# Nanobody substitutions against a DUF5659 protein

The target is a bacterial DUF5659 domain-containing protein.

Target sequence: MKSIKQVLKNFNPVEDKYISRDFQAFGIWLAEEMEDYKNRGMWIRLAKINHRSILEKCLSFVKDSNADNKIALFLWKLKQLKTENAKTSDKDNKK

Starting nanobody (numbered sequentially along the chain): EVQLVESGGGLVQPGGSLRLSCAASGRTSSILIMGWFRQAPGQEREFVALILWSSGYTDYSDSAKGRFTISRDNAKNTVYLQMNSLKPEDTGVYFCAADLMDTDVDLYWGQGTQVTVSS

The predicted pose of the binder on its target:
């Protein structure tokens, strides 16, 4: 009466690994798009703590720019967008 | 750690001009970007202009383009915001901001300088 499903269920760690690495893959992709792979730990951390949509806005913004330091501009833009979003949310919540 | 001190705010009539200054002190060699935000009463801080410290690359909000100019003096560790053709909707507190490229630290902020555009 041994179920093959029960054995495979206990031995299916791959799905957990893929789920737990979703932000890691996005962070590595960001690092490559920014030509900053050596600093990929930073990009992975950013991908873990930020919504993808805000990071994609930052990427699009800096790719459209002629800035010589696109990494500095990316991080500024991220902080700019967080500043504008946080205060709007605070004002709405305080009411 | 950096300290930012704004000056140059005041009362001006519509169509007038003001020049804001922001002097940076402390670990100024670590500054990568400086910029300006503004805040009207009951509103959020909104971006106005930025300047990349090393190259002088600039960017502006839509409301600032064509009227405001950000510039820097590296020897004085100072940024300026030249504001021309001022309108009543430009009224607010103007904050200097600096970024030292640390993802765990928010922007460094000055105390702000009041700009009032009114007849």
């Amino acid at each position: 009466m041994k179920s093959i499903k029960q054995v495979l269920k206990n031995f299916n760690p791959v799905e957990d690994k893929y789920i737990s690495r979703d932000f890691q893959a996005f962070g590595i992709w960001l690092a490559e798009e920014m030509e900053d792979y050596k600093n990929r730990g930073m990009w992975i951390r950013l991908a873990k703590i930020n919504h993808r949509s805000i990071l994609e806005k930052c990427l699009s913004f800096v790719k459209d720019s002629n800035a010589d330091n696109k990494i500095a501009l990316f991080l500024w833009k991220l902080k700019q967008l967080k500043t504008e979003n946080a205060k709007t949310s605070d004002k709405d919540n305080k009411k | 750690e950096v300290q930012l001190v704004e000056s140059g705010g005041g009362l001006v009539q519509p169509g007038g001009s003001l020049r804001l200054s922001c002097a940076a002190s402390g670990r100024t060699s670590s500054i990568l970007i400086m910029g300006w935000f503004r805040q009207a009463p009951g509103q959020e801080r909104e971006f106005v202009a930025l300047i990349l410290w090393s190259s002088g690359y600039t960017d502006y909000s839509d409301s600032a383009k064509g009227r405001f100019t950000i510039s820097r003096d590296n020897a004085k560790n100072t940024v300026y915001l030249q504001m021309n053709s001022l309108k009543p909707e430009d009224t607010g507190v103007y904050f200097c901001a600096a970024d030292l490229m640390d993802t765990d630290v928010d922007l460094y902020w000055g105390q702000g300088t009041q700009v009032t555009v009114s007849s």

All structures and binding outcomes here were computed, and none was measured.

## Mutant 1

Once tryptophan 53 to leucine and threonine 103 to valine were introduced, the nanobody became a tighter predicted binder. Its position 53 in CDR2 had no steady contact either way. In CDR3, Thr103 had only grazed target Lys79, whereas Val103 settled against target Met42, Leu46 and Leu75. Replacing a hydroxyl with a methyl plausibly suited that hydrophobic patch, although neither substitution was tried alone. This mutant became the parent.

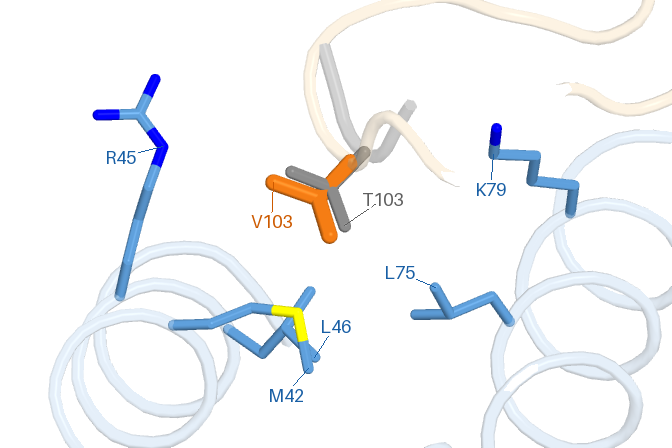
Threonine 103 to valine near target Met42, Arg45, Leu46, Leu75 and Lys79, with the old side chain gray, the new one orange and target residues blue. Only one of the repeated predictions is pictured each time, with dashes for its possible hydrogen bonds; some don't hold up in repeat predictions, and the text doesn't count them.

## Mutant 2

Carrying isoleucine 33 to proline and methionine 101 to alanine, the binder formed a stronger predicted interaction than the parent. In CDR1, Pro33 kept target Trp76 but lost Ala72, which CDR3's Ala101 picked up while giving up methionine's contacts with target Ile71 and Leu75. Binder Tyr57 gained target Ser65, and binder Leu52 lost Asn69. These trades did not clearly explain the gain. Both substitutions were carried forward.

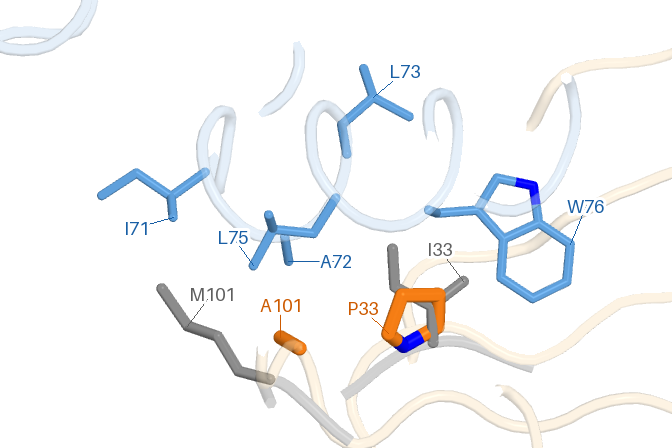
Isoleucine 33 to proline and methionine 101 to alanine, with target Ile71, Ala72, Leu75 and Trp76.

## Mutant 3

When tyrosine 57 to isoleucine and valine 103 to tryptophan were introduced, the modelled complex was much weaker. CDR2's Tyr57 had reached target Ser65, Ala67 and Leu73, while isoleucine met only Asn66 and Ala67. Trp103 added target Arg45 and Ile49, but binder Asp104 lost its salt bridge to Arg45, and binder Leu50 left target Leu73. The bulky indole may have disturbed its neighbor. The parent stayed.

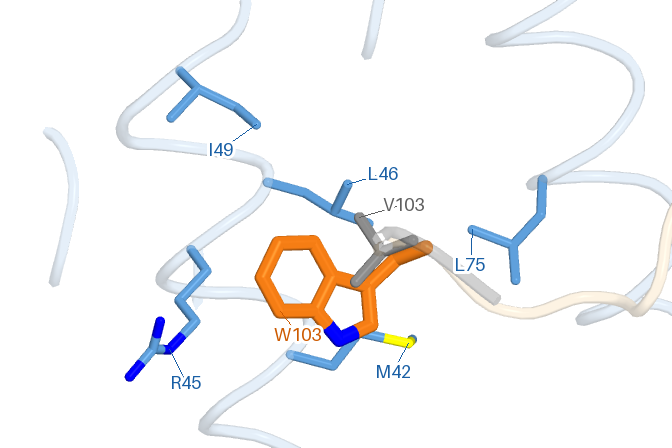
Valine 103 to tryptophan beside target Met42, Arg45, Leu46 and Ile49.

## Mutant 4

With aspartate 99 to glutamate and leucine 107 to phenylalanine, the nanobody became a weaker predicted binder. Both CDR3 positions still lay against target Trp76 and Lys79, and the salt bridge from position 99 to Lys79 survived. Glu99 even added target Leu75, and Phe107 added Gln80. The contacts did not explain the decline, and neither substitution was kept.

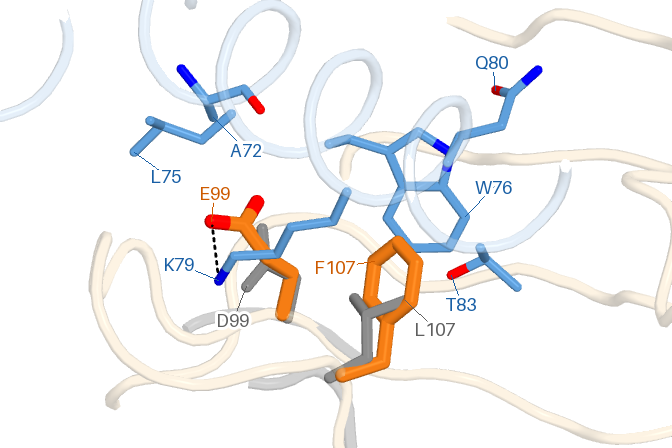
Aspartate 99 to glutamate and leucine 107 to phenylalanine around target Leu75, Trp76, Lys79 and Gln80.

## Mutant 5

Carrying leucine 50 to serine and aspartate 99 to glycine, the binder had a far weaker computed interaction than the parent. Ser50 in CDR2 hydrogen-bonded to target Trp76 but gave up Leu73. Gly99 lost the salt bridge to target Lys79 and scarcely reached Trp76. Binder Phe47 also left Trp76, and binder Ser54 and Ser55 lost their hydrogen bonds to target Asp68, although Val103 regained target Leu75. Stripping side chains from around the tryptophan probably loosened the wider interface. The parent was retained.

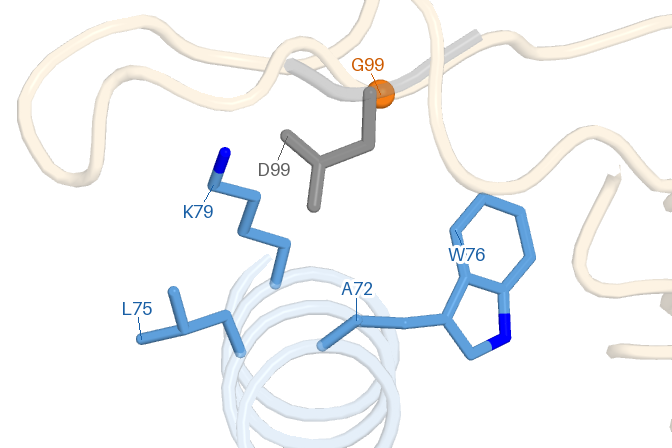
Aspartate 99 to glycine next to target Trp76 and Lys79.

## Mutant 6

When proline 33 to isoleucine and alanine 101 to serine were introduced, the predicted complex was tighter. The restored Ile33 touched target Ala72 as well as Trp76, and Ser101 stayed against Ala72. Binder Leu52 recovered target Asn69, and binder Val103 recovered Leu75.

This mutant became the parent. It differed from mutant 1 only at position 101, so serine was favored over methionine there, perhaps because a small residue fitted more easily beside target Ala72.

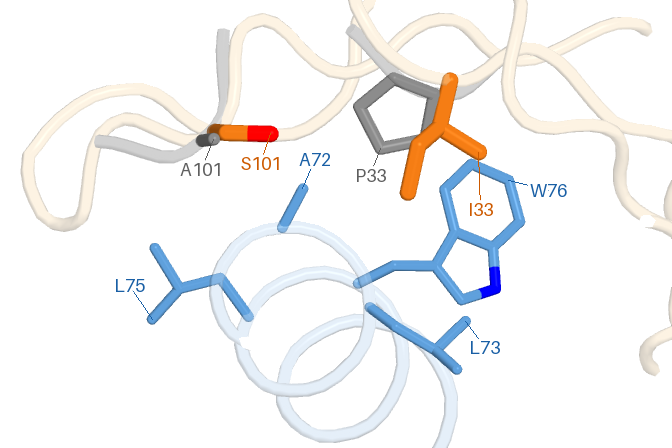
Proline 33 to isoleucine and alanine 101 to serine near target Ala72, Leu75 and Trp76.

## Mutant 7

Once tyrosine 57 to valine and aspartate 99 to glutamate were in place, the nanobody became a much weaker binder in the model. Tyr57 had spanned target Ser65, Asn66, Ala67 and Leu73, while valine held no steady contact. Glu99 kept its salt bridge and added target Leu75 and a hydrogen bond to the Trp76 backbone, but binder Ser101 left target Ala72. Losing the ring's reach was a plausible cause, though glutamate may have contributed. The parent stayed.

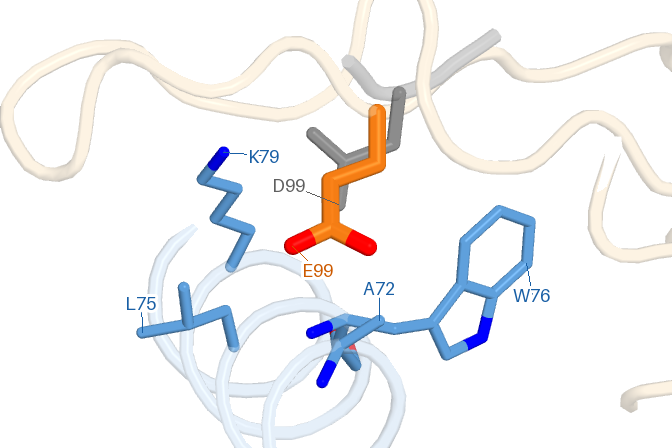
Aspartate 99 to glutamate with target Ala72, Leu75, Trp76 and Lys79.

## Mutant 8

Carrying methionine 34 to leucine and aspartate 104 to proline, the binder formed a weaker predicted interaction than the parent. Position 34 in CDR1 only brushed target Trp76 with either residue. Pro104 could not replace aspartate's salt bridge to target Arg45, and binder Ser101 lost target Ala72. The missing charge, or proline's constraint on CDR3, could have been responsible. Both substitutions were dropped.

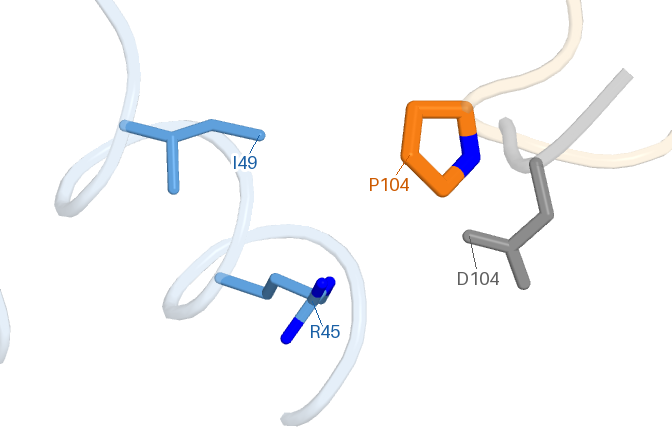
Aspartate 104 to proline near target Arg45 and Ile49.

## Mutant 9

When serine 55 to leucine and leucine 107 to isoleucine were introduced, the predicted complex was far weaker, and the binder could not be placed reliably. In the parent, Ser55 had hydrogen-bonded to target Asp68, which a leucine side chain cannot do. Leu107 had rested on target Trp76 and Lys79, where isoleucine's earlier branching might have fitted poorly. Neither substitution was kept.

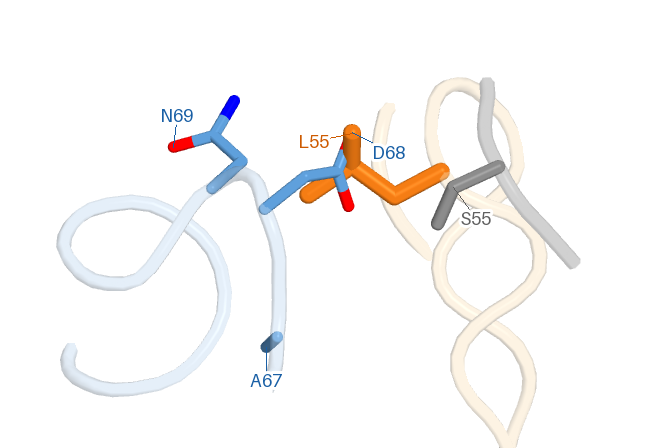
Serine 55 to leucine, overlaid on the parent's pose, beside target Ala67, Asp68 and Asn69.

## Mutant 10

With valine 103 to aspartate and leucine 107 to tyrosine, the nanobody became a weaker predicted binder. Asp103 made a backbone hydrogen bond to target Lys79 but abandoned Met42, Leu46 and Leu75, as might be expected of a charge facing a greasy patch. Tyr107 added hydrogen bonds to the backbone of target Trp76 and Gln80, while binder Ala97 lost Trp76. The new polar contacts apparently did not repay the lost packing, so the parent stayed.

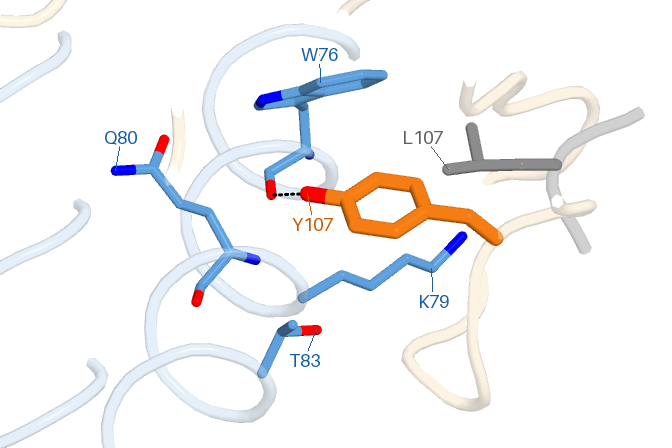
Leucine 107 to tyrosine along target Trp76, Lys79, Gln80 and Thr83.

## Mutant 11

Carrying isoleucine 33 to asparagine and leucine 52 to lysine, the binder had a much weaker modelled interaction than the parent, with no trustworthy binding geometry. Ile33 had covered target Ala72 and Trp76, and CDR2's Leu52 had leaned on target Asn69. Burying an amide or a charge in their place may have been costly. The parent was unchanged.

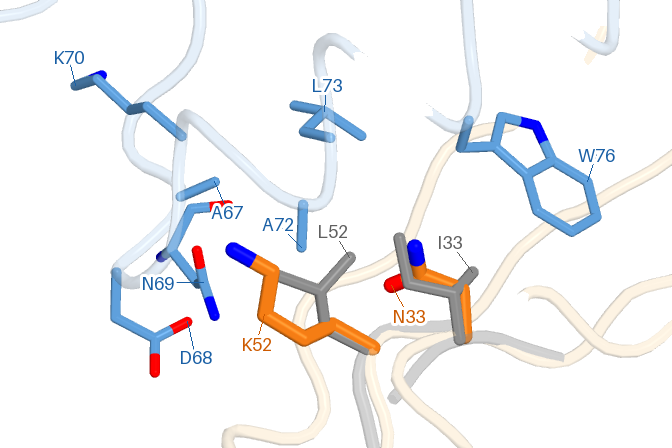
Leucine 52 to lysine and isoleucine 33 to asparagine, superimposed on the parent's pose, with target Asn69, Ala72 and Trp76.

## Mutant 12

When leucine 32 to alanine and serine 101 to tyrosine were introduced, the computed complex was weaker. CDR1's Leu32 had only skimmed target Asn69 and Ala72, and alanine kept just the faint Ala72 contact. Tyr101 reached target Ile71 as well as Ala72. Methionine had also reached Ile71 and been less favored than serine, suggesting that bulk did not help here, though Ala32 may have shared the cost. Neither was carried forward.

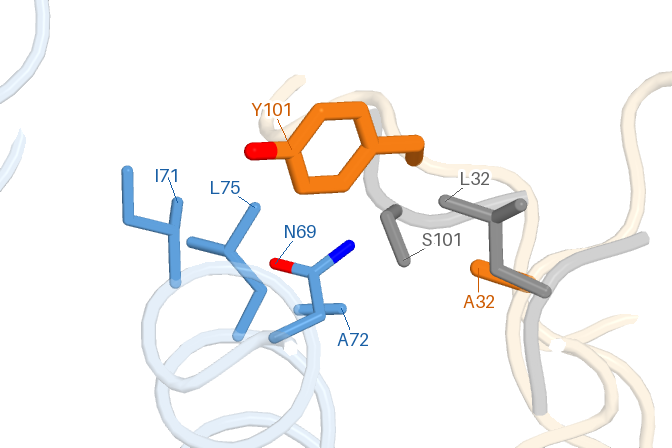
Serine 101 to tyrosine and leucine 32 to alanine near target Asn69, Ile71 and Ala72.

## Mutant 13

Once isoleucine 33 to methionine and tyrosine 57 to isoleucine were introduced, the nanobody became a far weaker predicted binder, and its placement was uncertain. The mutant swapped a compact side chain over target Ala72 and Trp76 for a flexible one, and removed the ring lying along the target's Ser65 to Ala67 loop. Every replacement of binder Tyr57 had accompanied a large decline, though always with a second substitution. The parent stayed.

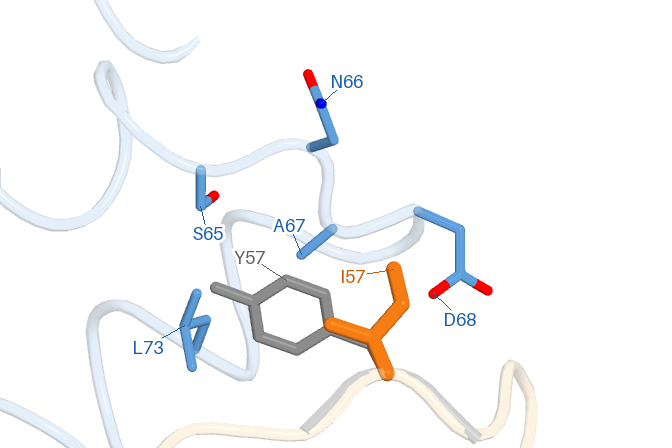
Tyrosine 57 to isoleucine, laid over the parent's pose, by target Ser65, Asn66, Ala67 and Leu73.

## Mutant 14

Carrying glycine 35 to glutamate and aspartate 59 to glutamate, the binder formed a much weaker predicted interaction than the parent, without a dependable pose. Gly35 in CDR1 had sat at the fringe of target Trp76, where a long, charged side chain may have found no room. Asp59 in CDR2 had rested against target Phe61, and glutamate preserved its charge. Both substitutions were discarded.

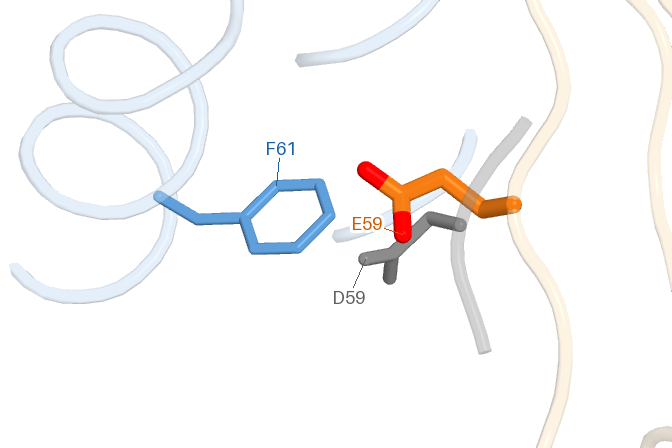
Aspartate 59 to glutamate beside target Phe61.

## Mutant 15

When serine 54 to tyrosine and leucine 107 to tryptophan were introduced, the modelled complex was far weaker, and no convincing arrangement emerged. CDR2's Ser54 had hydrogen-bonded to target Asp68, and Leu107 had fitted against target Trp76 and Lys79. Large rings could have crowded either site. The parent was retained.

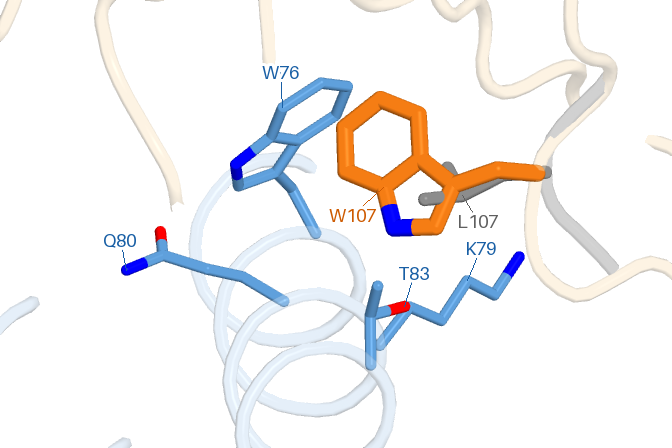
Leucine 107 to tryptophan, placed on the parent's pose, with target Trp76, Lys79, Gln80 and Thr83.

## Mutant 16

With aspartate 59 to glutamate and aspartate 102 to serine, the nanobody was predicted to bind about as tightly as the parent, which stayed. Glu59 still met target Phe61. CDR3's Ser102 kept the hydrogen bond to target Lys79, a backbone interaction that needed no particular side chain. Binder Tyr57 lost target Ser65 and Leu73 without evident cost. Since Glu59 was tolerated here, Glu35 looked the likelier problem in mutant 14.

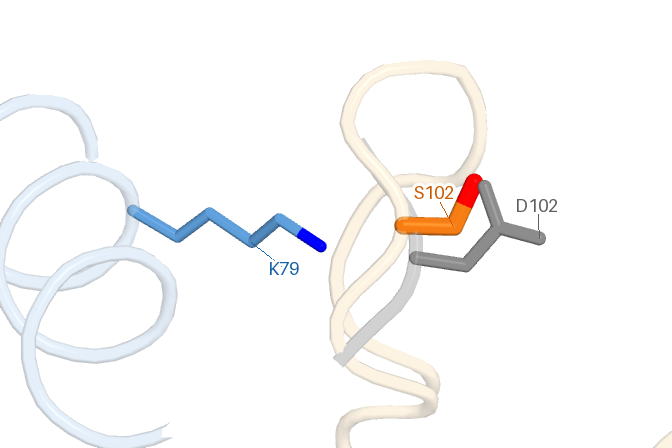
Aspartate 102 to serine next to target Lys79.

## Mutant 17

Carrying isoleucine 33 to lysine and serine 54 to tryptophan, the binder had a far weaker computed interaction than the parent and could not be positioned with confidence. Lysine put a charge where Ile33 had covered target Ala72 and Trp76, and tryptophan removed the hydroxyl that had bonded to target Asp68. Either could have disrupted the fit, and neither was kept.

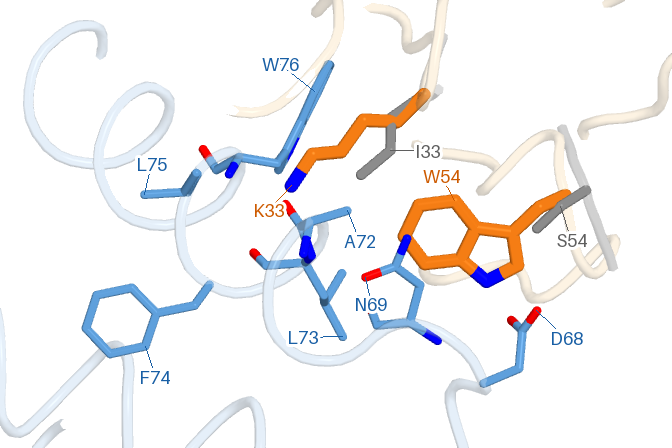
Isoleucine 33 to lysine and serine 54 to tryptophan, overlaid on the parent's pose, near target Asp68, Ala72 and Trp76.

## What the predictions favor

Mutant 6 was the best design overall, with a confidently modelled interface and much stronger predicted binding than the start. Its net substitutions were tryptophan 53 to leucine, methionine 101 to serine and threonine 103 to valine.

Final nanobody: EVQLVESGGGLVQPGGSLRLSCAASGRTSSILIMGWFRQAPGQEREFVALILLSSGYTDYSDSAKGRFTISRDNAKNTVYLQMNSLKPEDTGVYFCAADLSDVDVDLYWGQGTQVTVSS

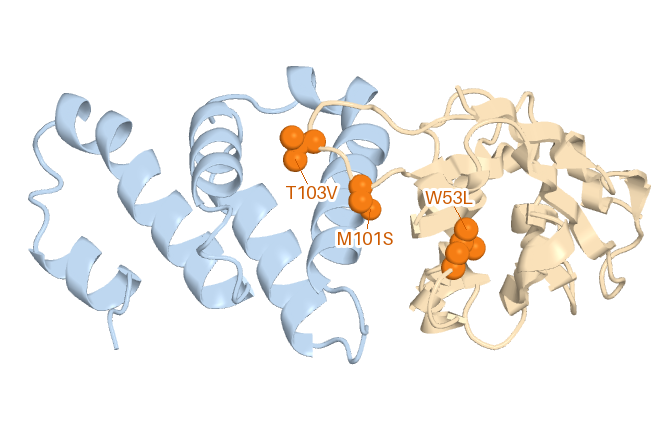
The final complex, with the target pale blue, the binder pale orange and side chains that differ from the start as orange spheres.

The modelled interface centered on the target helix bearing Trp76 and Lys79. Binder Ile33, Phe37, Phe47, Leu50, Ala97 and Leu107 gave the tryptophan a nonpolar surround, while binder Asp99 paired with the lysine. Framework Phe37, Phe47, Trp109 and Glu44, none of them varied, continued along the helix toward target Lys87.

Around that core, the predictions favored a compact hydrophobic residue at binder position 103 for target Met42, Leu46 and Leu75, a small one at 101 beside target Ala72, and an acid at 104 for target Arg45. For the target's loop, they favored serines at binder positions 54 and 55 facing Asp68, and tyrosine at 57. Binder positions 59 and 102 tolerated some change.

Because substitutions came in pairs, most individual preferences remain inferences. With that caution, the predictions favor avoiding polar or charged residues at binder position 33, glutamate at 35, bulk at 54, 55 and 101, smaller aliphatic residues at 57, and charge or a large ring at 103. They also favor leaving binder Asp99 and Leu107 alone, since mutants with larger residues there fared worse even when they gained contacts.